Engineer: The target is the crossover junction endodeoxyribonuclease RuvC from Legionella pneumophila.
Target sequence: MTIILGIDPGSRVTGYGLIKESDRKIAYIDSGCIRTSNDVELSHKLLQIYDGICELMDHYSPTEVAIEQIFMHNNPNSALKLGHARGVAMVAAASHRAKICEYSAREIKQSVVGYGAAEKDQVSHMVVELLQLNRAPQKDAADALAIAICHSHMRNGLSKLIGSRGTKRRRMRL
Starting binder, a nanobody, numbered sequentially along its chain: DVQLQASGGGSVQAGGSLRLSCVASQNISSFNLLGWYRQVPGSQRERVALIFGELIQYAGSVEGRFTISRDNAKNSIYLQMNNLKPEDSAVYYCRAFYRRFYWGQGTQVTVSS

Predicted starting complex, target first:
């Protein structure tokens, strides 16, 4: 049995999703968002993210953490803020000795929906189906659950079984 | 728009077998998810069987007795139901995902003691 924490980093809203994997079956544990205060400096927003992830690590004791890779864009300020949030999330997970893996948006979509160009609504609907949820989670939480599902599928070699042949990438960052 | 037509329901005594069929209005070879669900009046629909890519999963209550399959040449999804029990009585629905989810119309399965 393995508890996997998926993290969708964001400077204002960071999504999280927790799943349990046992005998190649996945089950929902929890999901939600860490929201940062609007009226504080970046350093305090980052502290809020760090503390929130540490609380999740303390409460659920995930041994594996999956995080979405940053997509580089023409807007360097947005990329830097996302990089800060992502770095803090990684430090929080590493401080609890979790294994950290990274996945691209394309890998996540391929693993969860079956093709890499899937739309966000398709991802959310497939998360609901695969985890047998009664209702769709909040959008960032659904994205974080998708990241966790992707990790479970990649960890078990299921990505070849679910869709077209995508890039096999597993990254461990410390 | 994908249309799904389920058939093959009926009445059978406990221990018997039925085979449900679901025909899609278009080629299903590119469909990533195919499934069978069932509903007893007054309850939520529950997933009975799922194909997602090459992954196949069953509800614990039917594992070992039911088999889901697909025939891409016939655009069809099947549910072979063996050793049927009265608690398997329900309306059965097929479901597919192709860019969005689609439901078939239900087919009634009734298992008598």
């Amino acid at each position: 049995m393995t508890i996997i924490l998926g993290i969708d980093p964001g400077s204002r809203v960071t999504g999280y999703g927790l799943i349990k994997e046992s005998d190649r079956k996945i089950a929902y544990i929890d999901s939600g968002c860490i929201r940062t205060s609007n009226d504080v400096e970046l350093s305090h927003k980052l502290l809020q993210i760090y503390d929130g992830i540490c609380e999740l690590m303390d409460h659920y004791s995930p041994t594996e953490v999956a995080i979405e890779q940053i997509f580089m864009h023409n807007n360097p300020n947005s990329a830097l803020k996302l990089g800060h949030a992502r770095g803090v999330a990684m430090v929080a997970a590493a401080s609890h000795r979790a294994k950290i893996c990274e996945y691209s948006a394309r890998e996540i979509k391929q693993s969860v929906v079956g093709y890499g160009a899937a739309e966000k609504d398709q991802v959310s609907h497939m998360v609901v189906e695969l985890l047998q949820l009664n209702r769709a989670p909040q959008k960032d939480a659904a994205d974080a659950l998708a990241i966790a599902i992707c990790h479970s599928h990649m960890r078990n070699g299921l990505s070849k079984l679910i869709g077209s042949r995508g890039t096999k990438r597993r990254r461990m960052r410390l | 728009d994908v249309q799904l037509q389920a058939s093959g329901g009926g009445s059978v005594q406990a221990g018997g077998s039925l085979r449900l069929s679901c025909v899609a209005s278009q080629n299903i070879s590119s469909f990533n998810l195919l499934g069978w669900y069932r509903q007893v009046p007054g309850s939520q629909r529950e997933r009975v069987a799922l194909i997602f890519g090459e992954l196949i999963q069953y509800a614990g209550s039917v594992e070992g007795r039911f088999t889901i399959s697909r025939d891409n040449a016939k655009n069809s999804i099947y549910l072979q139901m063996n050793n049927l029990k009265p608690e398997d009585s329900a309306v059965y629905y097929c479901r597919a995902f192709y860019r969005r989810f689609y439901w078939g119309q239900g087919t009634q399965v009734t298992v008598s003691s």
No binding has been measured here: the structures are predicted, and every verdict on binding is inferred from them. The first mutation is L55Y, in CDR2. What does L55 do in the template?

Analyst: L55 has no steady contact with the target. The mutant is a predicted loss, so the template keeps L55. Y55 isn't placed reliably, and the contacts don't explain why it does worse than a residue that was already idle.

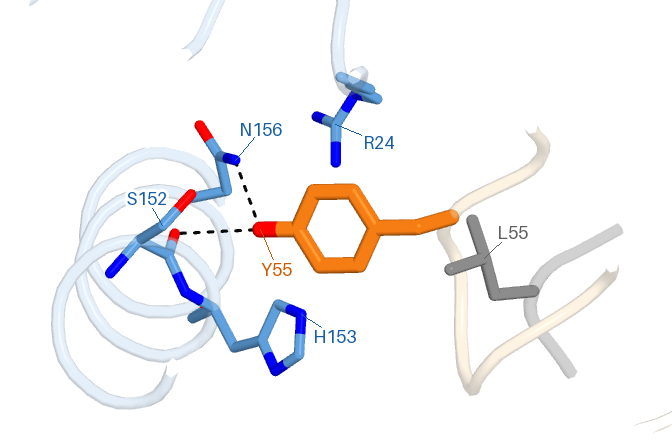
Close-up of L55Y, with the old side chain in gray, the new one in orange and the target's R24, S152, H153 and N156 in blue. These views use one predicted model apiece and draw its polar contacts as dashes; a bond that most other predictions lack is treated as absent in the text.

Engineer: Now two mutations in CDR1 together, N32F and L33Y. What do they replace?

Analyst: The side chain of N32 hydrogen-bonds to the backbone of the target's V113, while L33 packs against M126 and E129. Predicted binding is stronger with the pair, and both mutations enter the template. F32 now lies against S111, V112, V113, G114 and H153, and Y33 keeps the contacts of L33. A likely reason is that an aromatic ring suits the valines better than a polar amide does, but this mutant alone can't divide the credit.

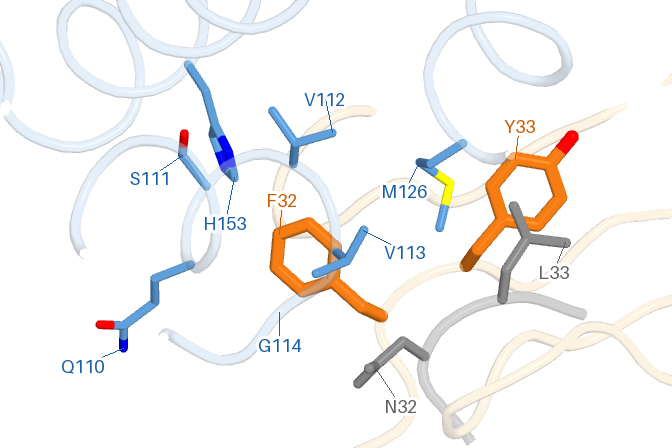
Close-up of N32F and L33Y, with the target's Q110, S111, V112, V113, G114, M126 and H153.

Engineer: Next, L55Q in CDR2 with R99M in CDR3.

Analyst: In the new template L55 touches the target's N156. R99 packs against Y115, and its backbone hydrogen-bonds to Q122. The double mutant is a large predicted loss, and the template stays as it is. Neither Q55 nor M99 is placed with confidence, so the contacts can't say which mutation does the damage.

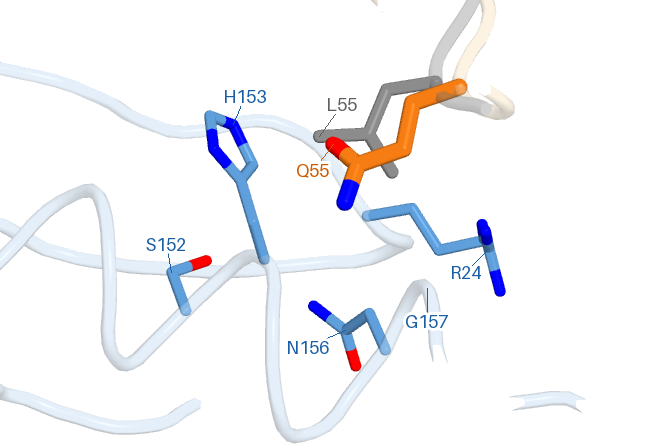
Close-up of L55Q, with the target's R24, S152, H153, N156 and G157.

Engineer: What about E54V in CDR2, combined with F101W in CDR3?

Analyst: E54 only grazes the target's H153, G157 and K160. F101 packs on H125, M126 and E129. Together the mutations are computed to be highly favorable, and both are carried forward. V54 packs on H153, N156 and L158, and its backbone hydrogen-bonds to R24 and H153. W101 keeps M126 and E129 but loses H125. Probably a small nonpolar side chain suits L158 better than a charged one, though the two mutations are still unseparated.

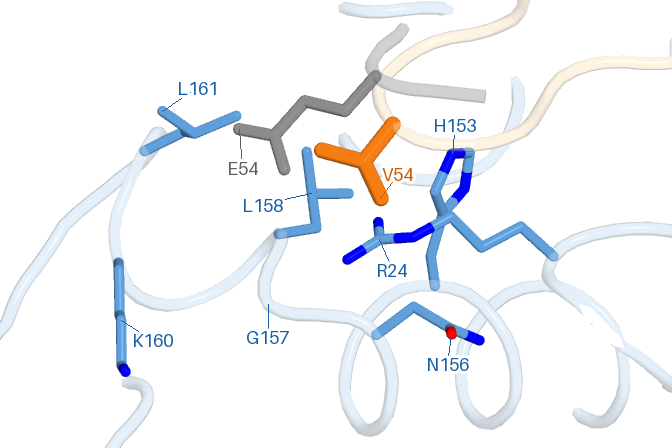
Close-up of E54V, with the target's R24, H153, N156, G157, L158, K160 and L161.

Engineer: Then W101F puts the phenylalanine back while V54 stays. What does that show?

Analyst: W101 touches M126 and E129. The reversal is a further predicted gain, and F101 returns to the template. It packs on H125, M126 and E129 again, and nearby F97 regains Q122. Perhaps the smaller ring simply fits better here. This also settles the previous question: the template now differs from its pre-E54V version only by V54, so E54V is favorable by itself in the predictions, and F101W was holding it back.

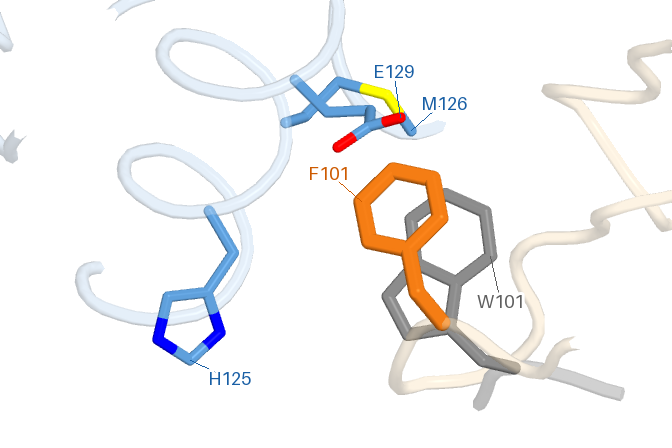
Close-up of W101F, with the target's H125, M126 and E129.

Engineer: Staying in CDR3, F97N and F101R go in together.

Analyst: F97 packs on the target's V113, Q122 and M126, and F101 on H125, M126 and E129. Predicted binding is much weaker, so both phenylalanines stay. N97 finds no steady contact, while R101 forms a salt bridge with E129. That new charge pair apparently doesn't make up for the nonpolar packing lost around M126.

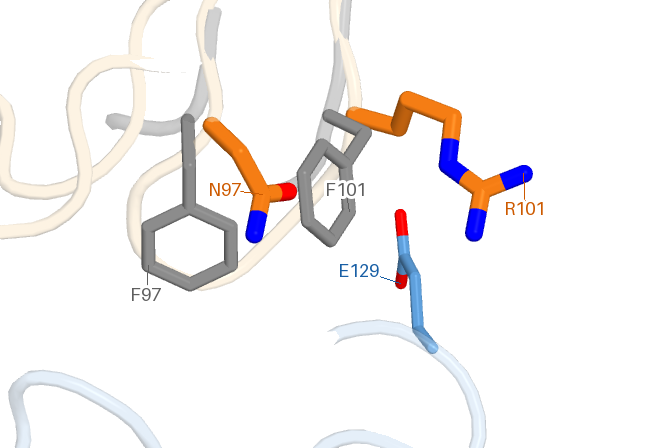
Close-up of F97N and F101R, with the old binder laid onto the new pose and the target's E129.

Engineer: Y33N and F97I change one residue in CDR1 and one in CDR3. How do they fare?

Analyst: Y33 packs on M126, E129 and L130, and F97 on V113, Q122 and M126. The pair is predicted to be very harmful, and the template is unchanged. Neither new side chain has a dependable position. Losing two aromatic rings beside M126 is a plausible cause, but the shares can't be separated.

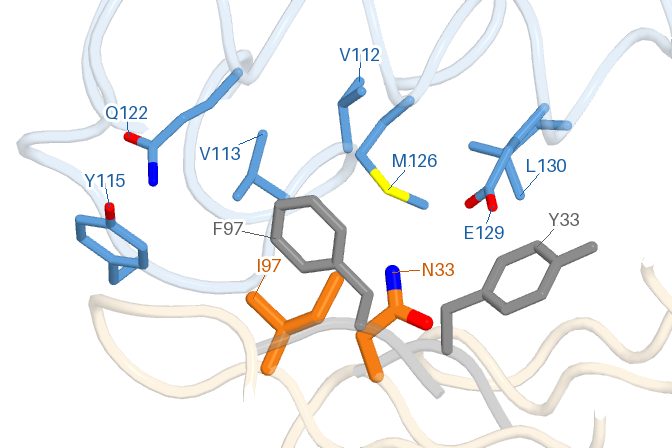
Close-up of Y33N and F97I, with the target's V112, V113, Y115, Q122, M126, E129 and L130.

Engineer: And F52S with G53Y, neighbors in CDR2?

Analyst: F52 packs on V112, M126, L130, I149 and H153, and its backbone hydrogen-bonds to H153. G53 hardly meets the target. This mutant is predicted to be harmless, about level with the template, which is kept. S52 retains only a backbone hydrogen bond, now to R24. Y53 makes one to R24 as well and packs on G157, L158 and L161. The new ring may compensate for the lost one, though neither mutation is seen alone.

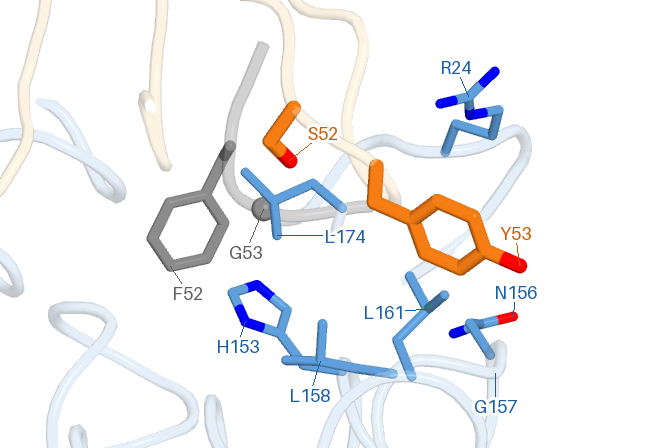
Close-up of F52S and G53Y, with the target's R24, H153, N156, G157, L158, L161 and L174.

Engineer: Back to CDR3 for R99L and F101I.

Analyst: R99 offers a backbone hydrogen bond to Q122, and F101 packs on H125, M126 and E129. The result is a large predicted loss, so neither mutation is adopted. L99 packs on Y115, but I101 has no steady contact. The missing aromatic packing at 101 is a likely contributor, with the part played by L99 unresolved.

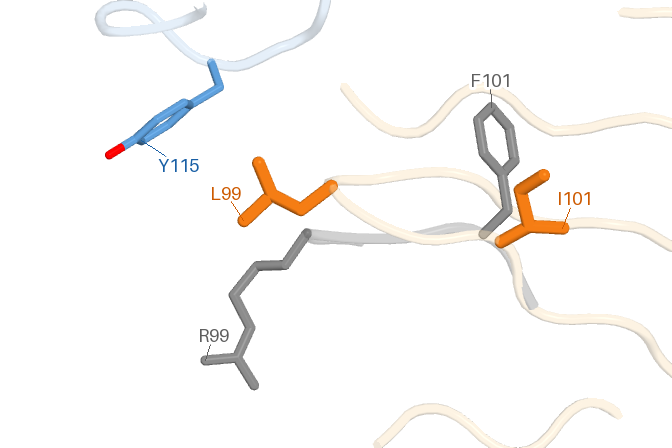
Close-up of R99L and F101I, with the old binder laid onto the new pose and the target's Y115.

Engineer: Next is F52K in CDR2 with R95Q in CDR3.

Analyst: F52 sits among V112, M126, L130, I149 and H153, while R95 packs on E129 and forms a salt bridge with it. Together the mutations are computed to be strongly unfavorable, and the template stands. Neither K52 nor Q95 is placed confidently. The chemistry points the same way for both: a charge replaces a ring in a largely nonpolar patch, and a neutral side chain can't form the salt bridge with E129.

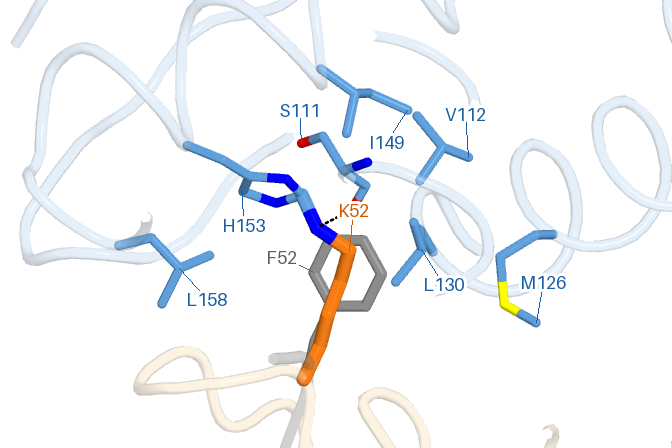
Close-up of F52K, with the target's S111, V112, M126, L130, I149, H153 and L158.

Engineer: Y33L restores the starting residue at 33, alone this time.

Analyst: Y33 packs on M126, E129 and L130. Predicted binding is weaker with leucine, so Y33 stays. L33 holds on to M126 only, perhaps because it is smaller and lacks the ring. This supports Y33 as a useful part of the earlier CDR1 pair.

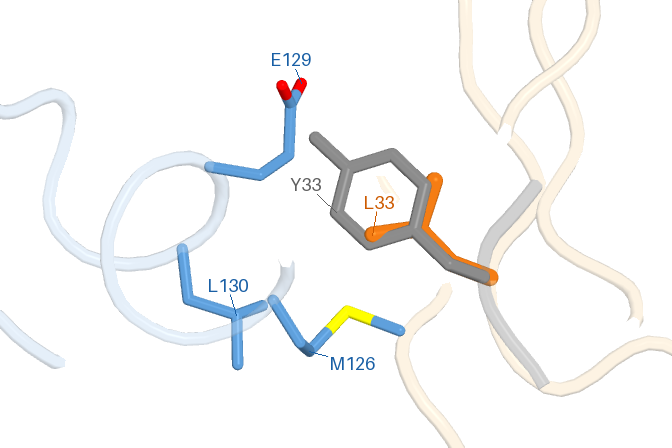
Close-up of Y33L, with the target's M126, E129 and L130.

Engineer: F32Q tests the other CDR1 position by itself. What is at stake?

Analyst: F32 packs on S111, V112, V113, G114, H153 and L158. The mutation is predicted to be harmful and is dropped. The side chain of Q32 hydrogen-bonds to the backbone of S111 and still packs on V113, G114 and M126. Gaining a hydrogen bond seems not to repay the loss of a nonpolar ring beside V112 and L158.

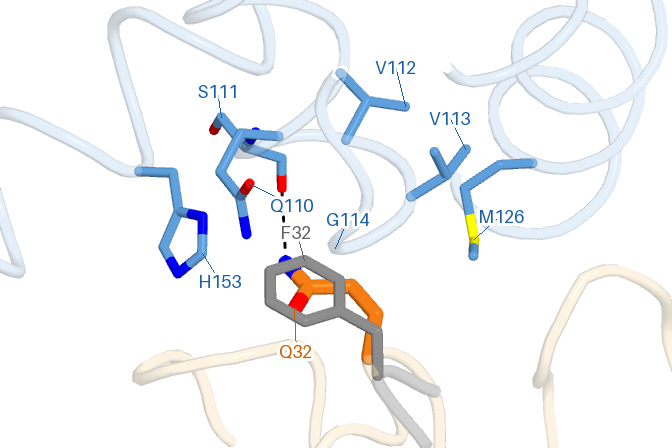
Close-up of F32Q, with the target's Q110, S111, V112, V113, G114, M126 and H153.

Engineer: F32I and F52Y come together. One removes a ring, the other adds a hydroxyl.

Analyst: F32 has the broad contacts just described, and F52 covers V112, M126, L130, I149 and H153. The double mutant is a predicted loss, leaving the template alone. I32 packs on V113 and I162. Y52 packs on L130, H153 and I162, and its side chain hydrogen-bonds to the backbone of V112. Isoleucine's lack of a ring may matter, but the harm can't be assigned to either mutation.

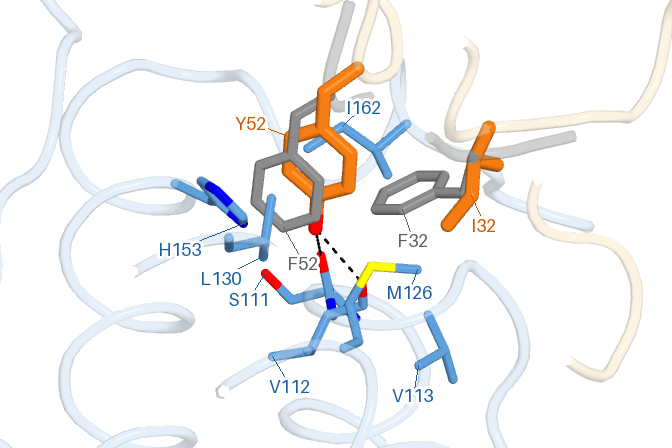
Close-up of F32I and F52Y, with the target's S111, V112, V113, M126, L130, H153 and I162.

Engineer: What if position 52 stays nonpolar but loses its ring, as in F52L?

Analyst: F52 packs on five target residues, V112, M126, L130, I149 and H153. This single mutation is a large predicted loss, and F52 remains. L52 packs on L130 alone. Being nonpolar is evidently not enough in the model; the larger, aromatic side chain appears to matter.

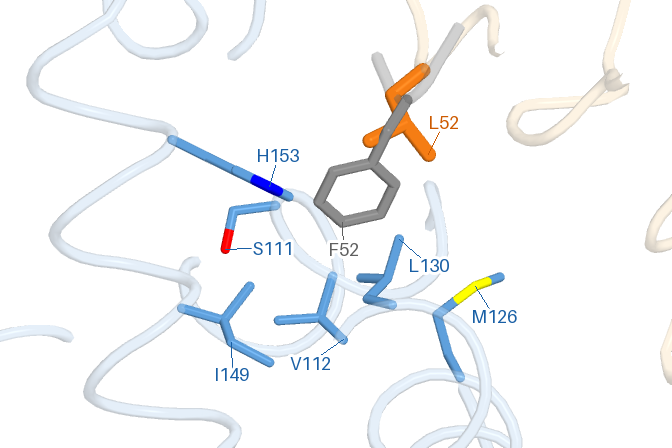
Close-up of F52L, with the target's S111, V112, M126, L130, I149 and H153.

Engineer: Y58A in CDR2 comes with F101I in CDR3.

Analyst: Y58 makes only slight contact with K25, whereas F101 packs on H125, M126 and E129. Predicted binding is far weaker, and both mutations are rejected. Neither A58 nor I101 has a steady contact. Losing the ring at 101 is the likelier cause, since Y58 had little to lose, but that remains an inference.

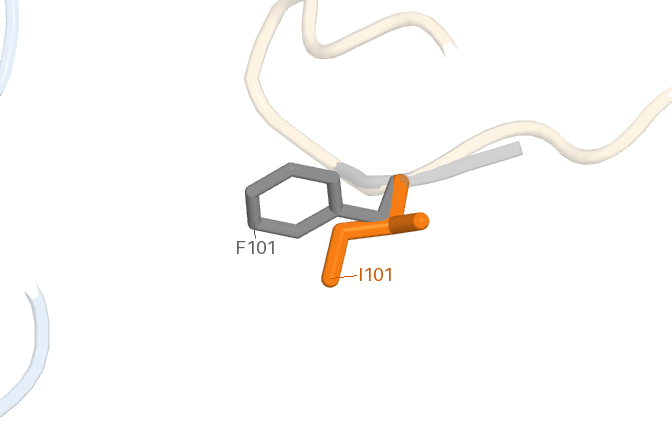
Close-up of F101I, with the old binder laid onto the new pose and no target residue close enough to be drawn.

Engineer: And F32I with R95Y?

Analyst: F32 packs against S111, V112, V113, G114, H153 and L158, and R95 forms its salt bridge with E129. The pair is computed to be very unfavorable, so the template is retained. Neither I32 nor Y95 is placed reliably. Tyrosine has no positive charge to offer E129, which may explain part of the loss.

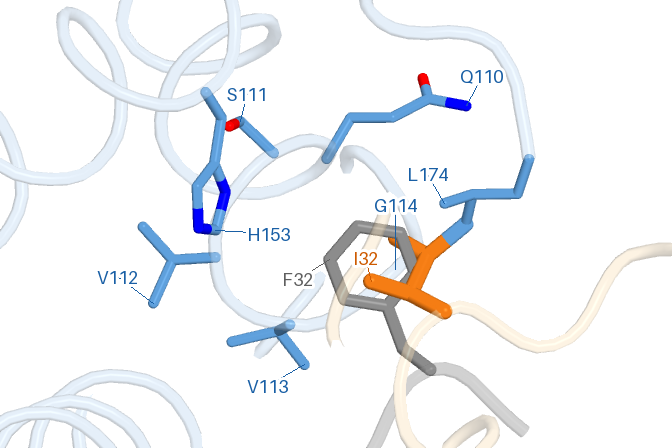
Close-up of F32I, with the target's Q110, S111, V112, V113, G114, H153 and L174.

Engineer: Which design stands at the end?

Analyst: The template with N32F, L33Y and E54V, whose predicted binding is far stronger than the starting design's.
Final binder sequence: DVQLQASGGGSVQAGGSLRLSCVASQNISSFFYLGWYRQVPGSQRERVALIFGVLIQYAGSVEGRFTISRDNAKNSIYLQMNNLKPEDSAVYYCRAFYRRFYWGQGTQVTVSS

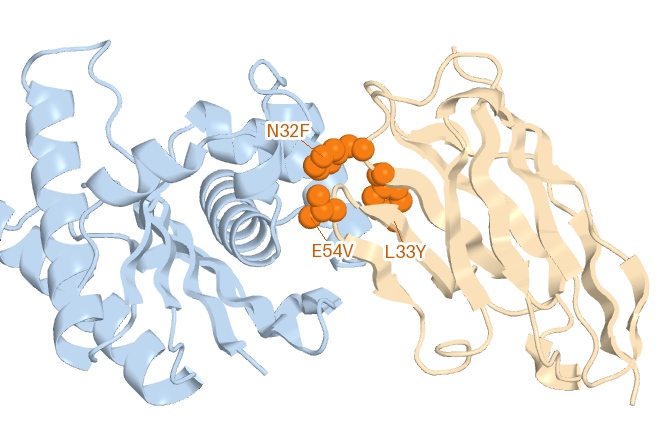
The whole final complex, with the target in pale blue, the binder in pale orange and the side chains that differ from the start as orange spheres.

Engineer: So what does this target want from a binder?

Analyst: The predictions favor aromatic side chains over the nonpolar surface around V112, V113, M126 and L130. F52 has clear support, since leucine alone does much worse, although serine with Y53 beside it comes out level. At 32, phenylalanine is favored over glutamine. At 33, tyrosine is favored over leucine. At 101, phenylalanine is favored over tryptophan, and arginine or isoleucine appears only in mutants that do far worse.

Engineer: And the remaining positions?

Analyst: V54, small and nonpolar, is favored over glutamate near L158 and L161. R95 is best kept as a positive charge facing E129, and F97 as a ring near M126, but both were changed only alongside other mutations, so that advice is less certain. The same doubt covers R99. L55 is better left alone, as tyrosine there is predicted to be harmful. What the predictions advise against is putting polar or charged side chains into the nonpolar patch, or trading its rings for smaller aliphatic ones, even where a new hydrogen bond or salt bridge appears in return.